The surface this binder covered on the CdiI immunity protein domain-containing protein from Pseudidiomarina was a mix of short helices and loops, offering acidic side chains, exposed backbone and an aromatic patch. The binder was a helical miniprotein of 65 residues.

Target sequence, possibly one domain of the protein: MTESTNEEQYERLWLRISRAFFKSDPMNTGCQENECFDEYERIADAATHYVLEGSSEAQAVRQALEDSFGDWVTDDNVAAVMDYLRA

Starting binder: SSEEIKEEIREILIELLIKKGLKPIDALSEARKYFSPEYMPLVQEVLKEKYPEYARYIRKKKKSQ

Folding the sequences together gives this model.
Amino acid sequence: MTESTNEEQYERLWLRISRAFFKSDPMNTGCQENECFDEYERIADAATHYVLEGSSEAQAVRQALEDSFGDWVTDDNVAAVMDYLRA
Amino acid sequence: SSEEIKEEIREILIELLIKKGLKPIDALSEARKYFSPEYMPLVQEVLKEKYPEYARYIRKKKKSQ
């Protein structure tokens, strides 16, 4: 079964967001230097969902991080991801 | 004391990363059940110390499967 156009849009957006999370490592886990490319996949999936529901990319990233980390999330965490996502 | 807290972080992260097999990001998220937000930098520090051991372990496990 070929994927639908919506699934292709989802996957392309998810890849872009997931790469931004991996490259920025906003929660400072060490995933980049340990080459664990799938570290943020679940969080990127949530952010992608929020974007497709109409959130801005910045708000989607913030909300996805807050879903997992609550008040551990800082503005700097969100900004780090956005630096890569907007580039 | 800060020494007791750091040792507690070590014990909890070993449980989460090795015994439960959580990814480091999920172990960090789960650590919120045990520590208030001001401990996040210390939890991250210990997590980064343990991450190379975890990453090497997971690579070997995935290769053998």

All structures here were computed, and each binding change came from a structure prediction model's rating of the interface, not from an experiment. Mutations were always in the binder.

## Step 1: Positions 51, 55 and 62

The mutations were Tyr51 to Phe, Ala55 to Glu and Lys62 to Glu. Tyr51 lay against target Thr29, Gly30, Cys31, Asn34 and Cys36 and hydrogen-bonded to Glu39; Ala55 touched target Asn34, and Lys62 grazed target Asp38. Computed binding went down sharply, and the start remained the running best. The model could not place the variant reliably, possibly because the new glutamates repelled this acidic surface.

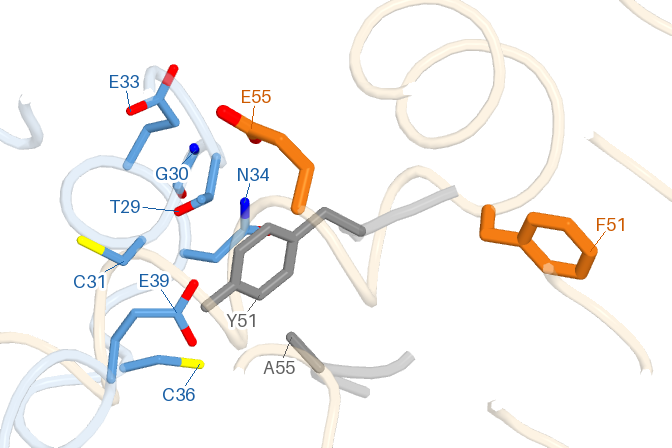
Tyr51 to Phe and Ala55 to Glu, overlaid on the earlier pose near target Asn34 and Glu39, with old side chains gray, new ones orange and target residues blue. Throughout, dashed lines are the polar contacts of just the one model drawn; only those that persist from model to model count as bonds in the text.

## Step 2: Positions 7 and 37

Glu7 to Ala came with Pro37 to Lys. Glu7 had no regular partner, while Pro37 rested on target Trp72. The pair scored far below the running best. No dependable complex emerged, so contacts could not show which mutation mattered.

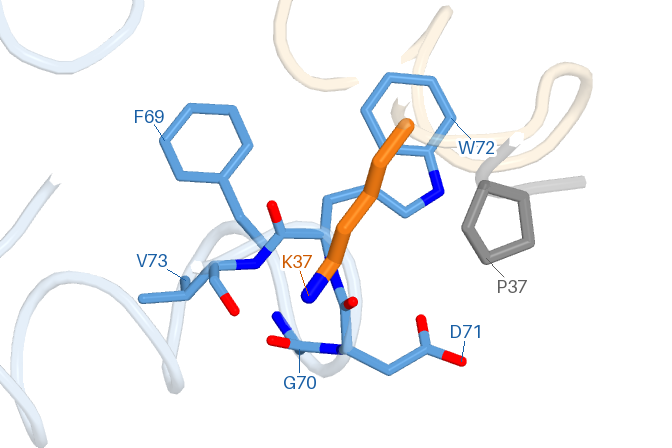
Pro37 to Lys, overlaid near target Asp71 and Trp72.

## Step 3: Positions 25 and 29

Ile25 to Ser and Ser29 to Pro both fell in helix 2. Ile25 nestled among target Thr29, Glu39, Tyr40, Ile43 and Phe69, and Ser29 hydrogen-bonded to the backbone of target Ser68. By the model, this variant was far less likely to bind. Its placement was uncertain; serine probably underfilled the hydrophobic pocket, and proline may have distorted the helix.

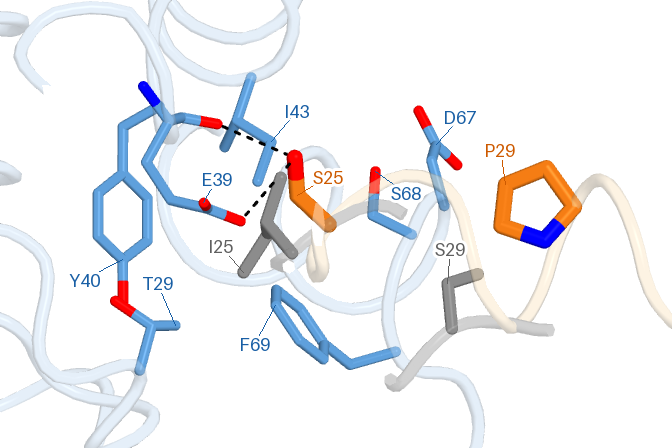
Ile25 to Ser and Ser29 to Pro, with target Ile43, Ser68 and Phe69.

## Step 4: Positions 37 and 51

Pro37 to Ala and Tyr51 to Pro replaced residues touching target Trp72 and the target patch around Cys31, respectively. The result was greatly inferior by the score. The binder found no settled position, plausibly because proline removed a broad ring and a backbone hydrogen-bond donor from helix 3.

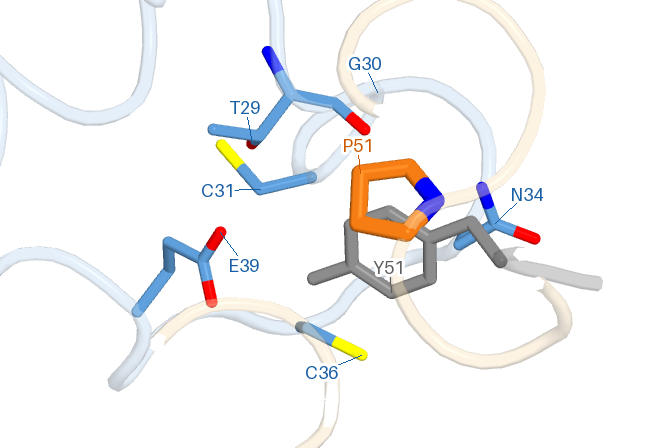
Tyr51 to Pro, overlaid near target Cys31, Cys36 and Glu39.

## Step 5: Positions 31, 32 and 36

Next came Ala31 to Ile, Arg32 to Leu and Ser36 to Ile. Ala31 and Ser36 only brushed target Trp72, whereas Arg32 lay along target Phe69 and Trp72 and bonded to the target backbone at Ser68 and Phe69. The set was expected to hurt badly. It gave no trustworthy structure, though leucine's inability to make those hydrogen bonds may have contributed.

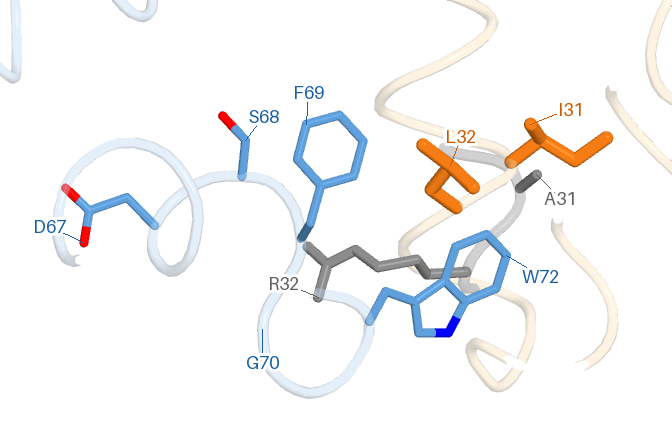
Arg32 to Leu and Ala31 to Ile, overlaid near target Ser68, Phe69 and Trp72.

## Step 6: Positions 37, 40 and 51

This step combined Pro37 to Lys, Met40 to Thr and Tyr51 to Phe. Pro37 and Met40 both contacted target Trp72, and Tyr51 covered the patch around target Cys31. Computed binding dropped steeply. The docking was unresolved; one possibility is that threonine was too short to reach the tryptophan.

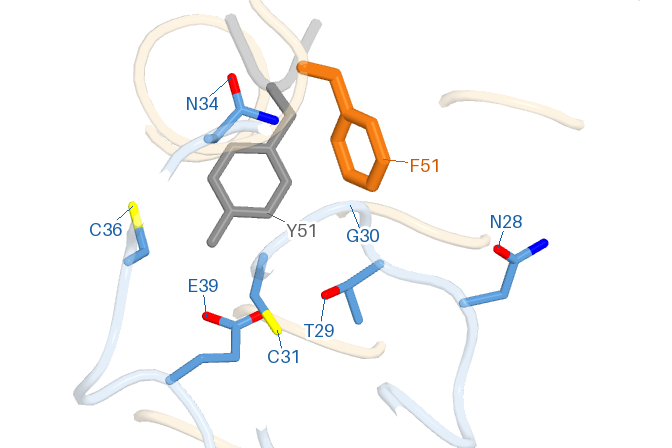
Tyr51 to Phe, overlaid near target Thr29, Cys31 and Glu39.

## Step 7: Positions 28, 35 and 55

Leu28 to Val, Phe35 to Glu and Ala55 to Ile were tried together. Leu28 leaned on target Phe69 and Trp72, Phe35 skimmed that tryptophan, and Ala55 met target Asn34. The variant scored far below the start. With no clear binding mode, a reasonable guess is that a shorter side chain and a new charge suited the aromatic patch poorly.

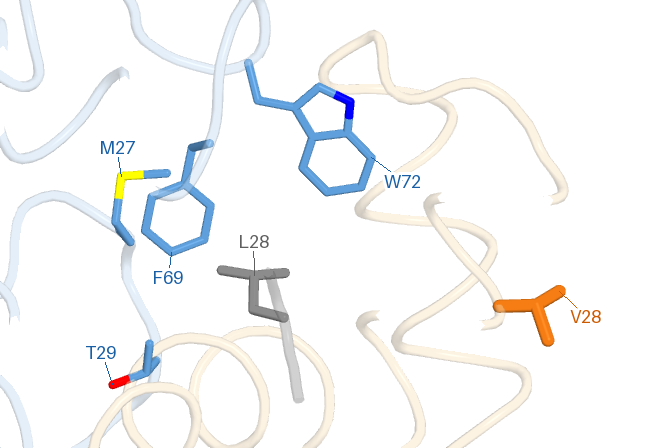
Leu28 to Val, overlaid near target Phe69 and Trp72.

## Step 8: Positions 23, 47 and 48

The mutations were Lys23 to Tyr, Leu47 to Phe and Lys48 to Asp. Lys23 bonded to the backbone of target Asp38, and Leu47 touched target Thr29. Lys48 hydrogen-bonded to target Asn28 and formed a salt bridge with target Glu33. The model made binding much less likely and left the complex undefined. Losing two lysines and putting an acid near target Glu33 probably worsened the charge match.

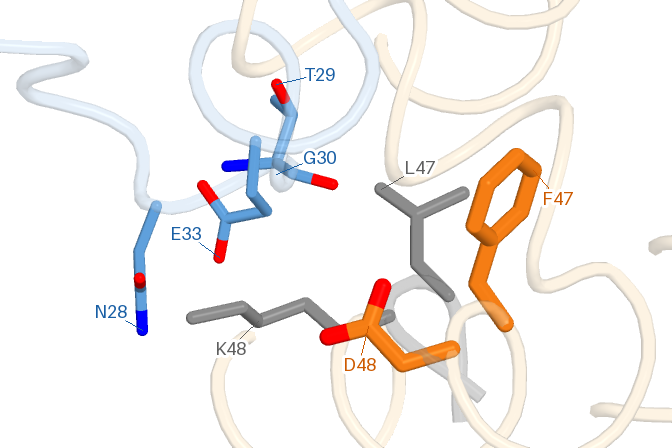
Lys48 to Asp and Leu47 to Phe, overlaid near target Asn28, Thr29 and Glu33.

## Step 9: Positions 40 and 48

Met40 to Glu altered a neighbor of target Trp72, and Lys48 to Val altered the partner of target Asn28 and Glu33. By the score, the pair was far inferior. No reliable interface was predicted. Valine cannot form a salt bridge, and glutamate was presumably a poor substitute for methionine against an aromatic ring.

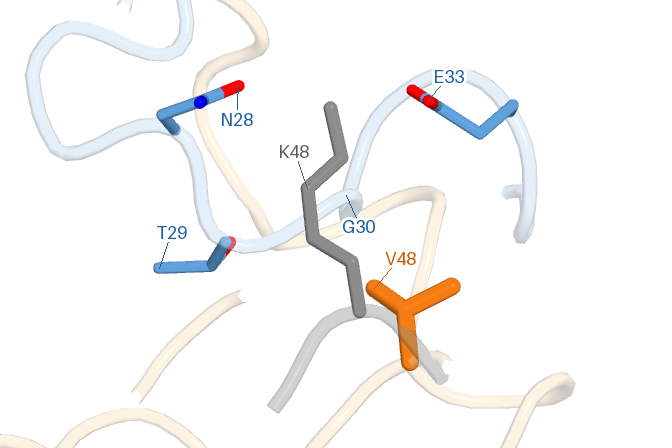
Lys48 to Val, overlaid near target Asn28 and Glu33.

## Step 10: Positions 2, 44 and 51

Ser2 to Leu accompanied Gln44 to Asp and Tyr51 to Phe. Ser2 had no consistent contact, Gln44 hydrogen-bonded to the backbone of target Met27, and Tyr51 bonded to target Glu39. Computed binding fell a long way. The binder's position was in doubt, but aspartate, shorter and lacking an amide donor, probably could not keep glutamine's bond.

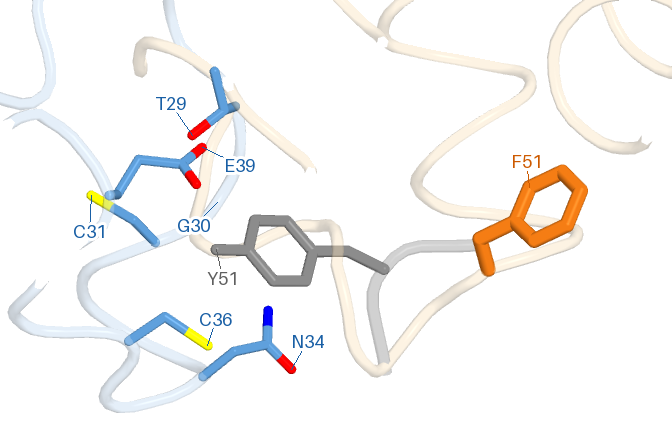
Tyr51 to Phe, overlaid near target Asn34, Cys36 and Glu39.

## Step 11: Positions 29 and 48

Ser29 to Tyr was paired with Lys48 to Leu. Ser29 sat against target Ser68 and Phe69, while Lys48 reached target Asn28 and Glu33. These mutations were expected to hurt greatly, leaving the start still the running best. The model offered no convincing arrangement; tyrosine may have crowded a tight spot, and leucine had no charge to offer target Glu33.

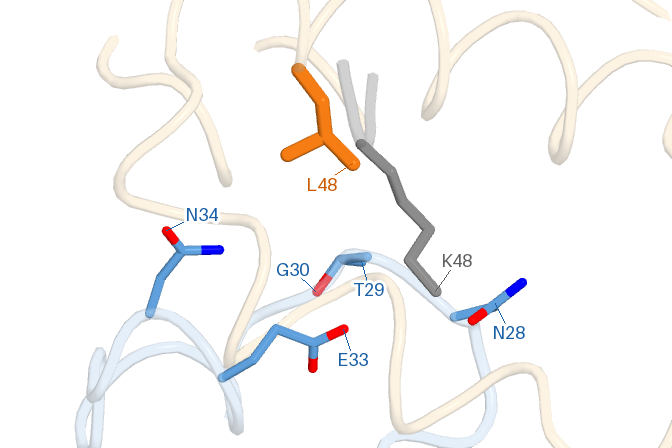
Lys48 to Leu, overlaid near target Asn28, Gly30 and Glu33.

## Step 12: Positions 18, 47 and 51

This step combined Ile18 to Leu, Leu47 to Val and Tyr51 to Phe. Ile18 had no lasting target contact, Leu47 touched target Thr29, and Tyr51 covered the patch around target Cys31 while bonding to Glu39. The variant scored above the start and became the running best.

Leu18 stayed out of the interface, Val47 still touched target Thr29, and Phe51 covered the same patch without the hydrogen bond. Ser29 gained packing against target Ser68 and Lys48 against target Thr29, while Ala55 lost target Asn34. These conservative swaps may have seated the binder better, though none could be credited alone. The hydroxyl of Tyr51 was apparently dispensable here, which suggests the companion mutations mattered in steps 1, 6 and 10.

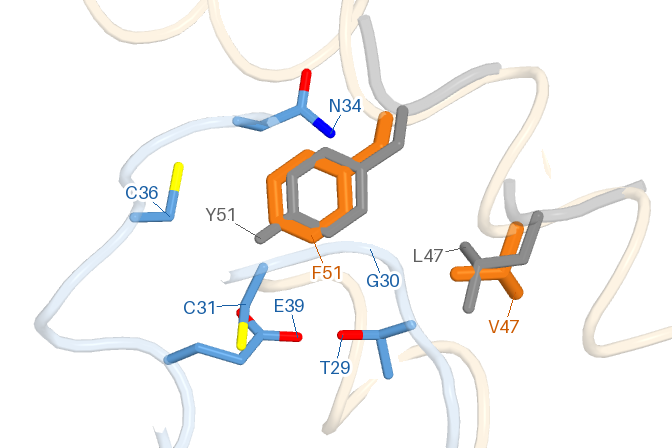
Tyr51 to Phe and Leu47 to Val, with target Thr29, Cys31 and Glu39.

## Step 13: Positions 25 and 29

Ile25 to Asn and Ser29 to Val followed. Ile25 occupied its pocket, now including target Met27, and Ser29 bonded to the backbone of target Ser68. Computed binding went far down from the running best. The variant had no secure placement. As in step 3, a polar residue in the pocket and the loss of Ser29's hydroxyl were both plausible causes.

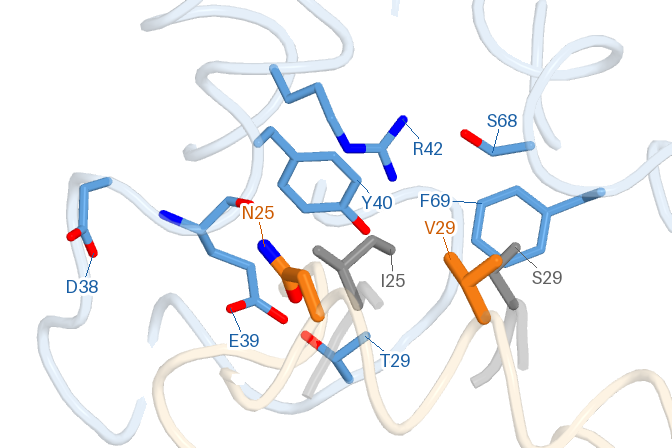
Ile25 to Asn and Ser29 to Val, overlaid near target Tyr40, Ser68 and Phe69.

## Step 14: Positions 47, 52 and 55

Helix 3 received Val47 to Pro, Pro52 to Ser and Ala55 to Asp. Val47 contacted target Thr29, Pro52 grazed target Asn34, and Ala55 had no stable partner. This design was much less likely to bind, by the model, which could not dock it convincingly. Proline at 47 may have kinked the helix, and the extra acid may have repelled the target.

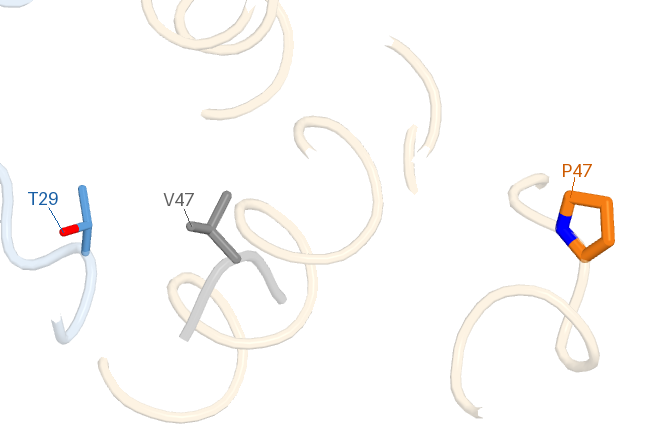
Val47 to Pro, overlaid near target Thr29.

## Step 15: Positions 37 and 60

Pro37 to Lys came with Lys60 to Glu. Pro37 rested on target Trp72, while Lys60 had no regular partner. The pair was superior by the score, and both mutations joined the running best.

Lys37 lay against target Trp72 and Asp71 and hydrogen-bonded to the latter's backbone. Glu60 made no lasting contact, and Leu28 lost touch with target Trp72. Lysine's long chain and charged tip plausibly suited an aromatic ring beside exposed backbone. However, the same mutation was present in steps 2 and 6, so any benefit seemed to depend on the surrounding sequence.

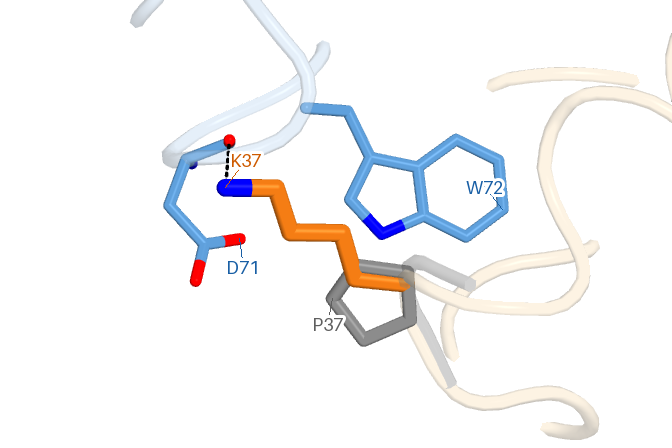
Pro37 to Lys, with target Asp71 and Trp72.

## Step 16: Positions 32, 40 and 55

The mutations were Arg32 to Asn, Met40 to Tyr and Ala55 to Glu. Arg32 bonded to the target backbone at Ser68 and Phe69, Met40 touched target Trp72, and Ala55 brushed target Cys36. The variant scored far below the running best.

The binder shifted. Asn32 kept the bond to target Phe69 but not Ser68, Tyr40 touched target Met27 and Trp72, and Glu55 found no steady partner. Lys37 lost its bond to target Asp71, and packing was lost between Lys23 and target Asp38 and between Leu28 and target Met27. The shorter asparagine and bulkier tyrosine may together have unseated the interface.

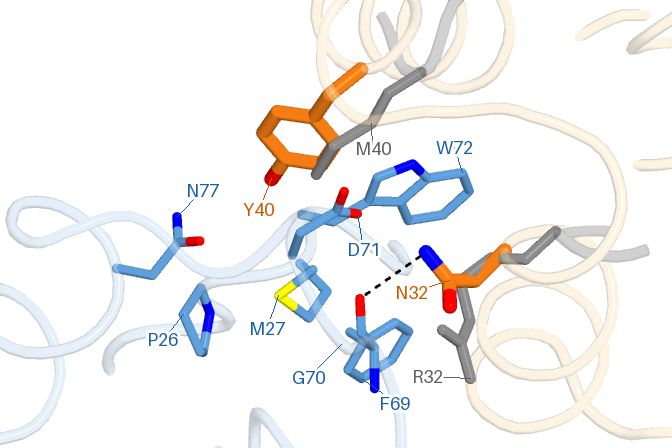
Arg32 to Asn and Met40 to Tyr, with target Met27, Phe69 and Trp72.

## Step 17: Positions 23 and 40

Lys23 to Pro was paired with Met40 to Thr. Lys23 bonded to the backbone of target Asp38, and Met40 lay on target Trp72. The pair was expected to hurt severely and was not kept. No firm complex was predicted; proline probably gave up lysine's hydrogen bond, and threonine may again have fallen short of the tryptophan.

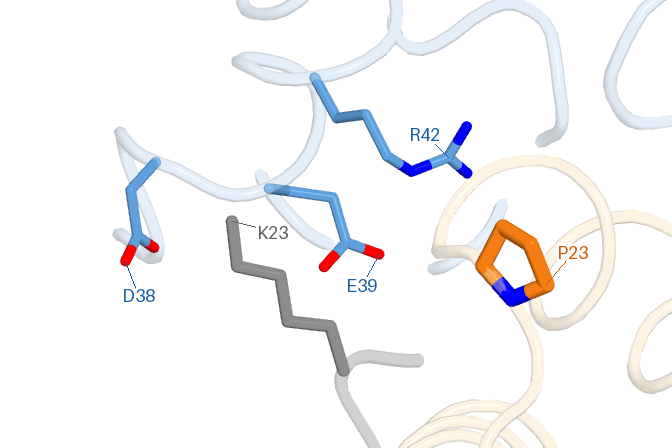
Lys23 to Pro, overlaid near target Asp38, Glu39 and Arg42.

## The resulting design

The overall best came from step 15 and scored far above the start. It carried Ile18 to Leu, Pro37 to Lys, Leu47 to Val, Tyr51 to Phe and Lys60 to Glu.

Final binder: SSEEIKEEIREILIELLLKKGLKPIDALSEARKYFSKEYMPLVQEVVKEKFPEYARYIREKKKSQ

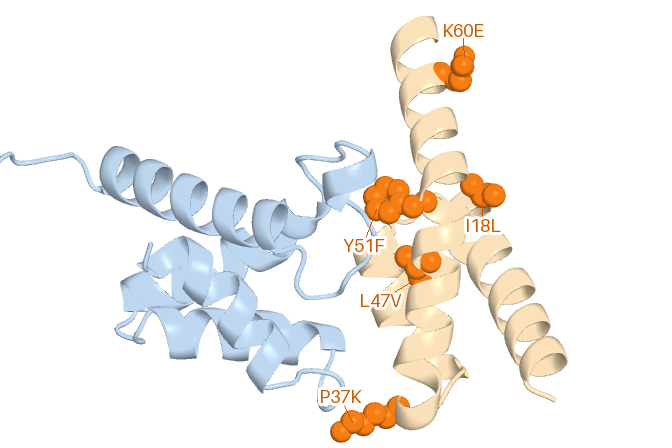
The whole final complex, with the target pale blue, the binder pale orange and side chains that differ from the start as orange spheres.

Because mutations always came in groups, single-position preferences remained inferences. The predictions favored a hydrophobic center on the binder: Ile25 in the pocket lined by target Tyr40, Ile43 and Phe69, Leu28 beside it, Met40 on target Trp72 and Val47 on target Thr29. An aromatic ring at binder position 51 covered the patch around target Cys31 and did not need a hydroxyl.

Around that center, they favored side chains that hydrogen-bonded to the target's backbone, namely the small Ser29 and the longer Lys23, Arg32, Lys37 and Gln44. Salt bridges joined binder Asp26 to target Arg42 and binder Lys48 to target Glu33. Judging by the low-scoring combinations, the things to avoid in the binder were polar residues at 25, shorter side chains at 28, 32 or 40, replacement of Ser29 or Lys48, new prolines at the interface, and acids at 40, 44, 48 or 55, facing an already acidic target.